# Designing a minibinder for a Post-SET domain-containing protein from Ilumatobacter

A phenylalanine on one of the target's strands meets the starting binder at several points, touching its first helix, a loop and its last helix. Around this ring lie small hydrophobic side chains, backbone groups available for hydrogen bonding, and a few histidines and glutamates. The target is a Post-SET domain-containing protein from Ilumatobacter, possibly a single domain of it, and the binder has 82 residues. Every structure and outcome described here is computed rather than measured.

Target sequence: MRLTHDHIAIPVEVRELGANIGQGLFVRSPIATGEVVAVFSGFAVPAHQFRELPADRQRHAIQVADEIYLVGGEERSLGDYVNHSCDPTTYLSGEITLVAARDLAVGDQLTYDYATSDSTPYDEFECECNAARCRGKVTGEDWMNPMVQRWYEGRFSPYLQRRIDALDR

Starting binder: MALSSELLEVFRTNVRLATTFYDVVSGNPRARADGSAVPESFLGPAPAGVDWDAMVAELRGYDPDEITPEQLEEIAERHRRR

Predicted structure:
């Protein structure tokens, strides 16, 4: 059985975050700022096909265009354990690549800000990242927040950056 | 084979992402140094009967913003599995 098709470029391990909280992906070696951490894979599908998938598969998808979502198979891959953080350890580079946002130490959790790719409400939740700049909730509208736009200038998925550039600022 | 506008956009998107995946993984010094297996393919419900890895390898020589539907269909046909 094929275990994963996401590429995780660095040594990692999955850990439990606590009862009823879920799991996260943690680094097992020091990683320098800018190093490639992960490259997601799957198959891009149009929104009408995406909305027919089971909710679990929808929550592990990544939006890559206004009406197109990258979805994985029925089995989870390692990239599915990369959680949201409002002060993340990685940034999105392009549509499917994560790079280290800063030097990472052994035991740091790999996270990115879902606002940099998501613009619809397919994975909304109360945020428990505990960052000082935590927004409290993760929503499909976070990309519209001017503070989020400033924090992640140049790190939005290209489709979303084009949408942001088209708005009056 | 003629593709609808939506199917063409989805097809172009899958090709672009698979090409990006392969390029980033192949070019990453850490992945090469670790001896990690390069994933065999960009898995998913891709068009049946097409060798996606071979198609992605050919498409690396094209500008994804300028490739035409006719070129995509021709390339897909060349890599149709028999």
């Amino acid at each position: 059985m094929r275990l994963t098709h996401d590429h995780i470029a660095i040594p990692v391990e999955v850990r439990e975050l606590g009862a009823n909280i879920g799991q996260g992906l943690f680094v097992r070696s020091p990683i320098a700022t800018g190093e490639v951490v992960a490259v997601f894979s799957g198959f891009a599908v149009p929104a009408h096909q995406f909305r027919e998938l089971p909710a679990d598969r929808q929550r592990h998808a990544i939006q890559v265009a206004d009406e197109i979502y990258l979805v994985g198979g029925e089995e989870r891959s390692l990239g599915d354990y990369v959680n949201h953080s409002c002060d993340p350890t990685t940034y999105l580079s392009g549509e499917i690549t994560l790079v280290a946002a800063r030097d990472l130490a052994v035991g740091d959790q790999l996270t990115y800000d879902y606002a940099t790719s998501d613009s619809t409400p397919y994975d909304e939740f109360e945020c428990e990242c505990n960052a000082a700049r935590c927004r409290g909730k993760v929503t499909g509208e976070d990309w519209m927040n001017p503070m989020v736009q400033r924090w992640y200038e140049g790190r939005f998925s290209p489709y979303l950056q084009r949408r942001i550039d088209a708005l009056d600022r | 084979m003629a593709l609808s506008s939506e199917l063409l956009e989805v097809f172009r998107t899958n090709v672009r992402l698979a090409t990006t995946f392969y390029d980033v993984v192949s070019g990453n010094p850490r992945a090469r140094a670790d001896g990690s297996a390069v994933p065999e393919s960009f898995l998913g419900p891709a068009p049946a009967g097409v060798d996606w890895d071979a198609m992605v390898a050919e498409l690396r020589g094209y500008d994804p913003d300028e490739i035409t539907p006719e070129q995509l269909e021709e390339i897909a046909e060349r890599h149709r599995r028999r």

That phenylalanine is target F43. Each candidate below makes several substitutions in the binder and is compared with the parent sequence, the best design up to that point.

## 1. F21Q and L43W

Binder F21, in the first helix, lies against target H7, V39, F40 and S41, while binder L43 touches target R2. The candidate ranks worse. Q21 hydrogen-bonds to the backbone of target L3 and F40, and W43 lies along the target's first three residues. Meanwhile binder F42 loses its contacts with target S41 and G42, a loss that may outweigh the new interactions.

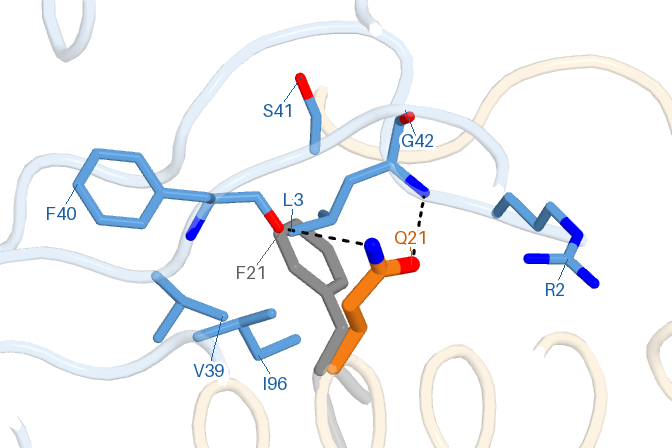
F21Q with target residues including L3, V39 and F40; in the close-ups, the old side chain is gray, the new one orange and the target blue. Only one of the repeated predictions is pictured each time, with dashes for its possible hydrogen bonds; the text counts only contacts that most of the models share.

## 2. V10I, R16H, T20D and F21T

All four lie in the first helix. V10 touches target P46 and I68, R16 forms a salt bridge with target E95, T20 rests on target I96, and F21 covers the patch around target V39. The result is a predicted loss. I10 adds target V45, but H16 replaces the salt bridge with a hydrogen bond, D20 brings negative charge near E95, and T21 reaches only V39. Charge repulsion and lost packing are both plausible causes.

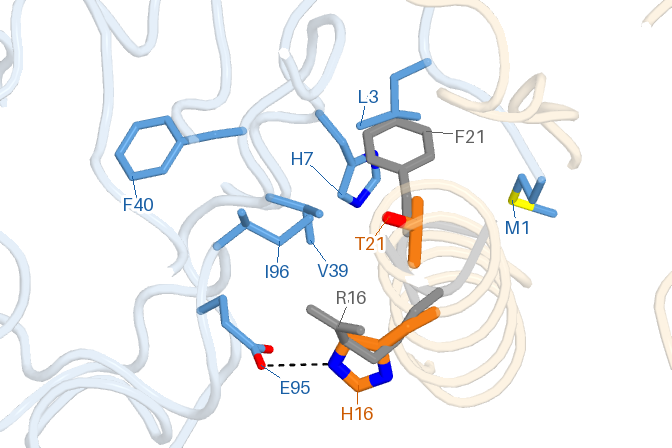
F21T and R16H with target H7, V39, F40, E95 and I96.

## 3. E6F, L17V, E40Y and F42I

Binder E6 touches target P46 and hydrogen-bonds to H48, and L17 nestles among target V64, E95 and I96. In the third helix, E40 has no lasting contact, while F42 lies on target S41, G42 and L70. Predicted binding is reduced. F6 gains packing but lacks the hydrogen bond, V17 touches target L70 and I96, and Y40 only grazes target L3. I42 also meets L3, having left the surface that the aromatic ring covered, which may be costly.

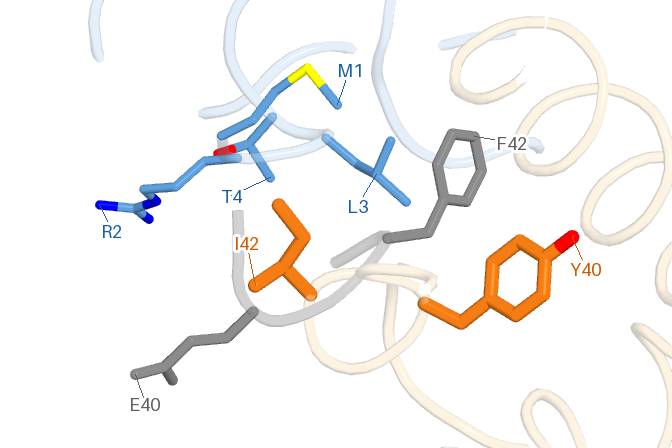
F42I and E40Y with target M1, R2, L3 and T4, the old binder overlaid on the new pose.

## 4. L17W, N28H, F42I and P45R

Binder L17 and F42 hold the contacts just described. In the binder's loops, N28 brushes target H7, A9 and V36, and P45 brushes target F43. This candidate ranks far worse, and no reliable pose emerges. Tryptophan may be too bulky for the space at position 17, but four simultaneous changes leave the cause open.

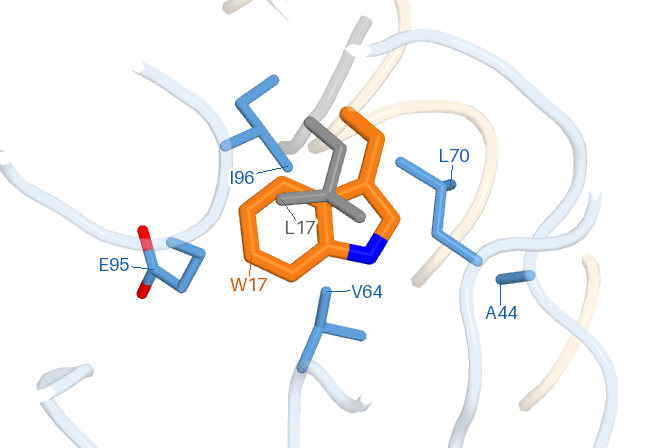
L17W with target A44, V64, L70, E95 and I96.

## 5. V10T and F21L

Binder V10 sits on target P46 and I68, and F21 on the patch around target V39. The candidate is inferior by the score, and its placement is too uncertain to read contacts from. Threonine puts a hydroxyl into a hydrophobic contact and leucine lacks a flat ring, so either could loosen the first helix's hold.

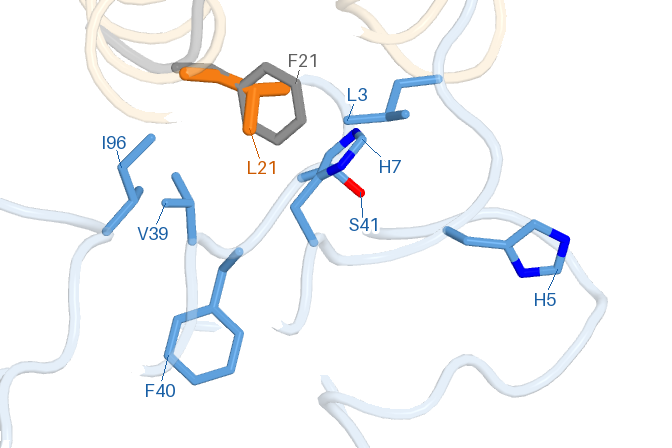
F21L with target H7, V39, F40 and S41.

## 6. L17V and L43A

Binder L17 touches target V64, E95 and I96, and L43 touches target R2. Predicted binding is essentially unchanged, so the parent sequence stays. V17 packs against target L70 and I96, binder R16 gains packing on E95, and A43 makes no persistent contact. Position 17 apparently tolerates a smaller hydrophobic residue, which suggests that the loss in candidate 3 comes from its other substitutions.

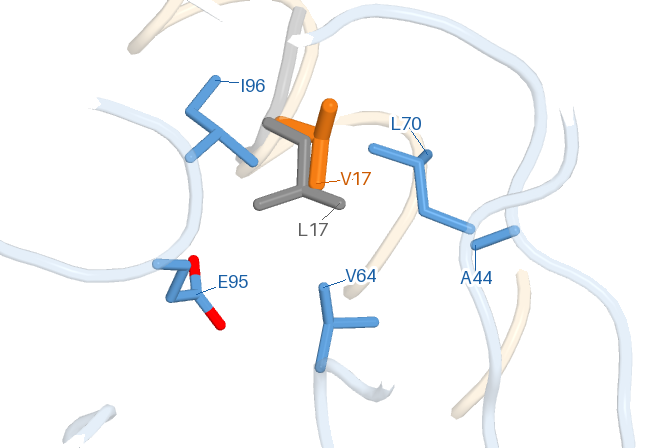
L17V with target V64, L70, E95 and I96.

## 7. V25H and D34A

Binder V25 rests against target H7 and V39, whereas D34, in the second helix, has no regular partner on the target. The pair brings a predicted gain, and both substitutions enter the parent sequence. H25 only skims H7 and A34 makes no stable contact, so the contacts do not explain the improvement.

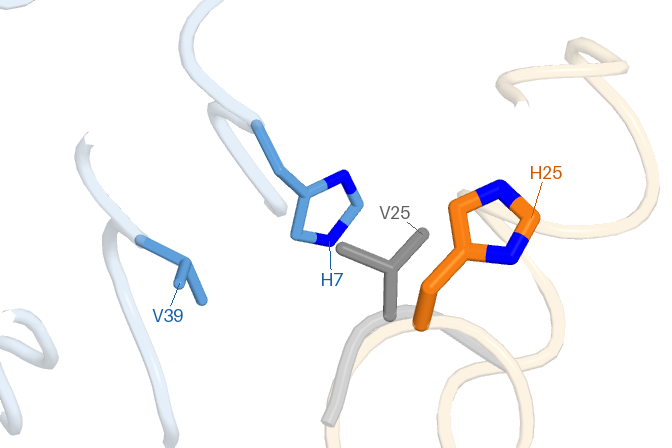
V25H with target H7 and V39.

## 8. R16I and F42W

In this parent sequence, binder R16 pairs with target E95 and F42 touches target S41. The candidate is far inferior by the score, with no dependable pose. Isoleucine cannot form the salt bridge, and tryptophan may not fit where phenylalanine does. Their effects cannot be separated.

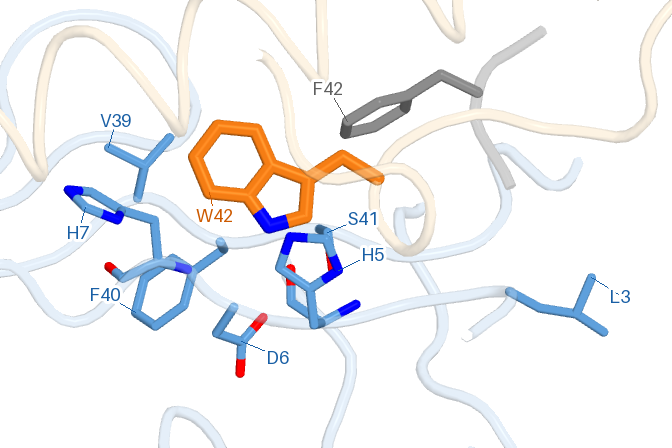
F42W with target residues including H7, V39, F40 and S41, the variant overlaid on the earlier design's pose.

## 9. F21H, H25V, V38S and S41A

Binder F21 touches target H7, V39 and S41, H25 skims target H7, and V38 has no lasting contact. Binder S41 hydrogen-bonds to the backbone of target L3 and G42 and touches target T4 and F43. The candidate ranks better, and all four substitutions are carried forward.

H21 packs on target V39 and hydrogen-bonds to the backbone of F40, while the restored V25 regains target H7 and V39. S38 and A41 touch the target only lightly, but binder F42 gains a backbone-to-backbone hydrogen bond with target G42. Histidine may suit this partly polar patch by combining a flat ring with hydrogen bonding, though the credit belongs to the group.

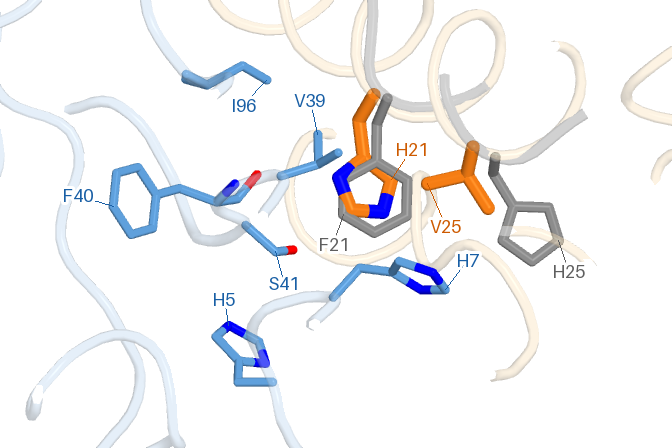
F21H and H25V with target H7, V39, F40 and S41.

## 10. H21Y and A41S

Binder H21 touches target V39 and bonds to the backbone of F40, and A41 lightly meets target S41, G42 and F43. A predicted loss follows. Y21 covers more surface, but its hydrogen bond goes to the backbone of target H5, and the serine at binder position 41 has no steady partner. The location of the hydrogen bond may matter more than the area covered.

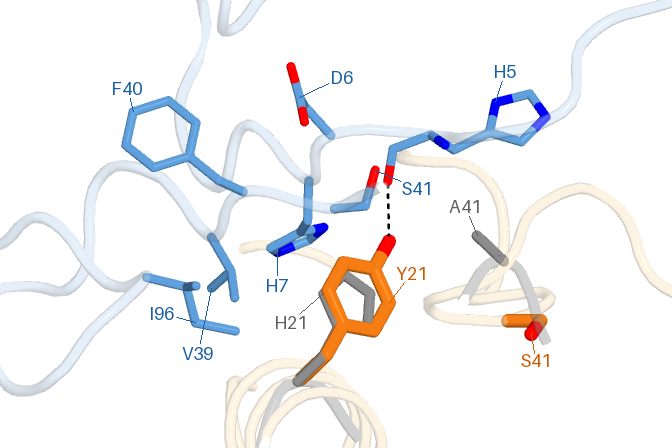
H21Y and A41S with target H5, H7, V39, F40 and S41.

## 11. H21F and A41H

The same two binder residues change, H21 beside target V39 and F40, and A41 near target G42. This version ranks worse. F21 recovers its original packing but cannot hydrogen-bond through its ring, and H41 touches target H5. The result fits a preference for the bond to F40, although position 41 could equally be responsible.

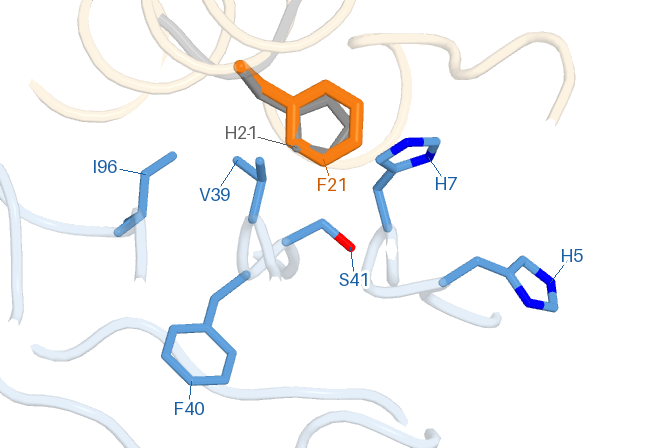
H21F with target H7, V39, F40 and S41.

## 12. E9N, V10A, N14Q and A41I

Binder E9 and V10 both touch target I68, with V10 also on P46. N14 lies against target F43 and A44 and hydrogen-bonds to the A44 backbone, while A41 grazes target G42 and its neighbors. The predicted loss is large. The pose shifts, N9 and A10 barely reach I68, I41 finds no partner, and binder F42 loses target L70. Q14 keeps the bond to A44 and adds one to target G42, which apparently cannot compensate for the thinner packing.

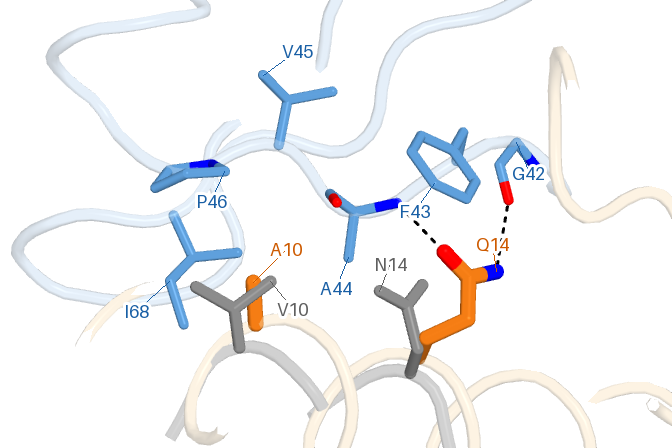
N14Q and V10A with target G42, F43, A44, P46 and I68.

## 13. E6D and L17M

Binder E6 reaches target P46 and H48, and L17 sits among target V64, E95 and I96. By the score, the candidate is inferior. M17 keeps V64 and I96 and trades E95 for L70, whereas D6 loses steady contact altogether. Aspartate has glutamate's charge but is one carbon shorter, so insufficient reach toward H48 is a likely explanation.

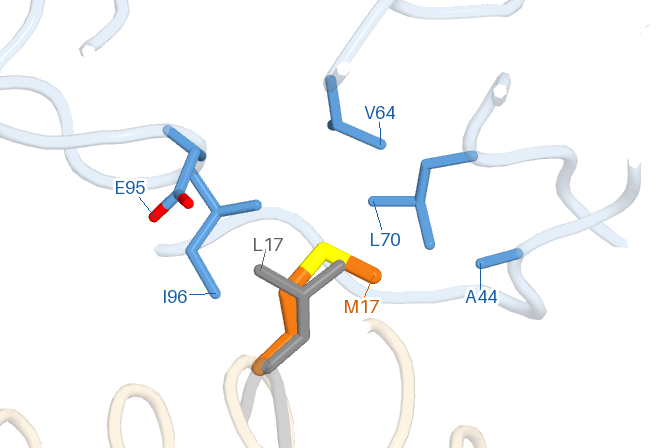
L17M with target V64, L70, E95 and I96.

## 14. V24I and F42M

Binder V24 touches target V36 and V39. F42 lies on target S41, G42 and L70, with its backbone bonded to G42. Predicted binding is greatly reduced. I24 keeps its contacts and adds target T97, but M42 loses both the packing and the backbone bond. Position 42 is the stronger suspect, since a rigid ring may hold this segment in place better than a flexible chain.

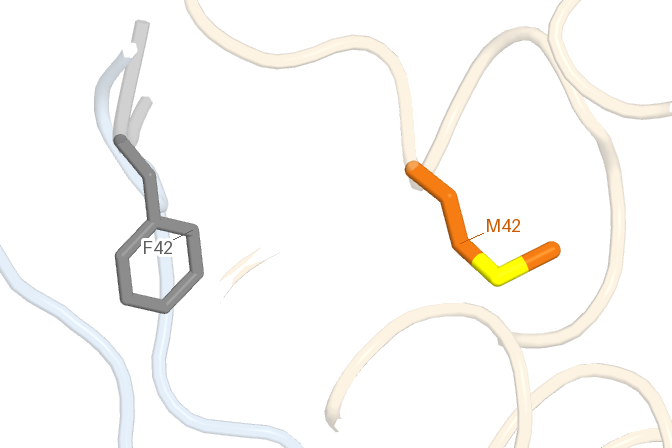
F42M, with the old binder overlaid on the new pose.

## 15. V25Y and G35N

Binder V25 packs against target H7 and V39, and G35, in a loop, just brushes H7. The candidate ranks much worse. Neither new residue keeps a stable contact. Tyrosine may be too large for position 25, although histidine is accepted there in candidate 7. Alternatively, the loop may need glycine's conformational freedom.

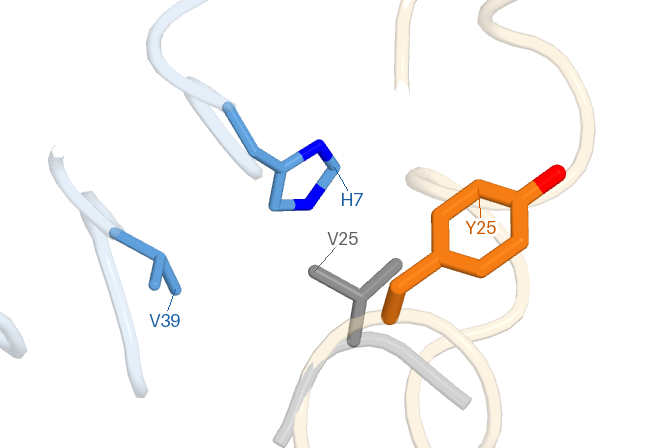
V25Y with target H7 and V39.

## 16. E9D and P47A

Binder E9 touches target I68, and P47, in a loop, has no persistent contact in this parent sequence. Predicted binding is improved, and both substitutions are kept. D9 only grazes I68, and A47 has no steady partner. The gains appear elsewhere: binder H21 packs on target S41, and binder S36 and S38 form hydrogen bonds involving backbone with target H7 and S41, respectively. The effect therefore seems indirect, perhaps a small resettling of the binder.

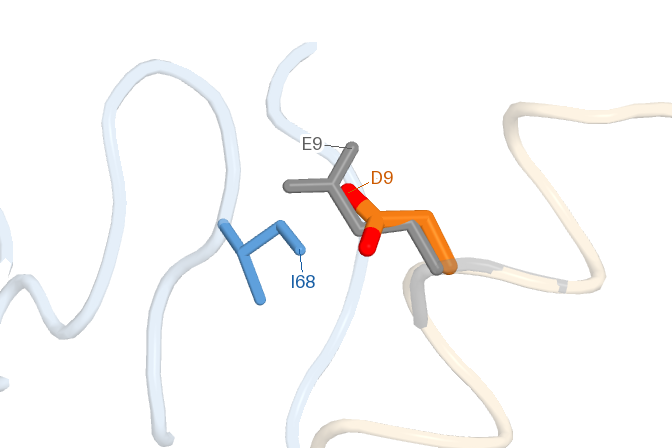
E9D with target I68.

## The resulting design

Candidate 16 is the best design overall. It carries E9D, F21H, D34A, V38S, S41A and P47A, ranks far better than the starting binder, and has a confidently predicted interface.

Final binder: MALSSELLDVFRTNVRLATTHYDVVSGNPRARAAGSASPEAFLGPAAAGVDWDAMVAELRGYDPDEITPEQLEEIAERHRRR

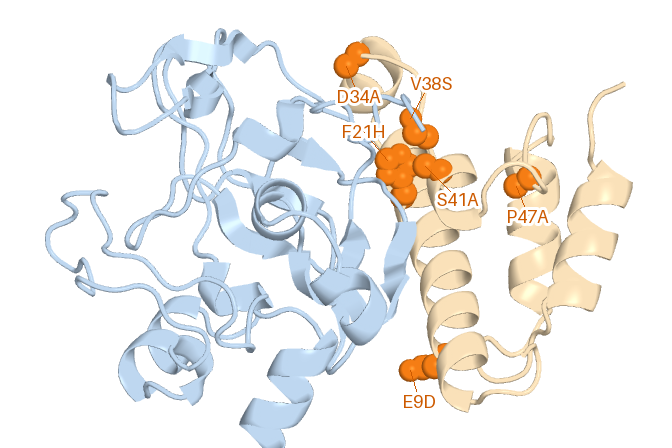
The final complex, with the target pale blue, the binder pale orange and side chains that differ from the start shown as orange spheres.

## What this target wants

The predictions favor a first helix that lays modest hydrophobic side chains along the target: V10 on target V45, P46 and I68, L17 on target V64 and I96, and V24 and V25 around target V39. Binder T13 and T20 add packing on target I68 and I96. Position 17 also appears to accept valine.

Among these, the favored polar residues each have a specific partner. Binder E6 reaches target H48, R16 pairs with target E95, and N14 and H21 bond to the backbone of target A44 and F40. Beyond that helix, the predictions favor phenylalanine at binder position 42, against target S41, G42 and L70, with small residues nearby at 36, 38 and 41.

Every candidate that replaces binder F42 or R16 ranks worse. The predictions also argue against shortening E6, shrinking V10 or making it polar, placing an acid near target E95, and putting tryptophan at binder position 17 or tyrosine at 25. Because substitutions always come in groups here, these preferences are inferences about individual positions.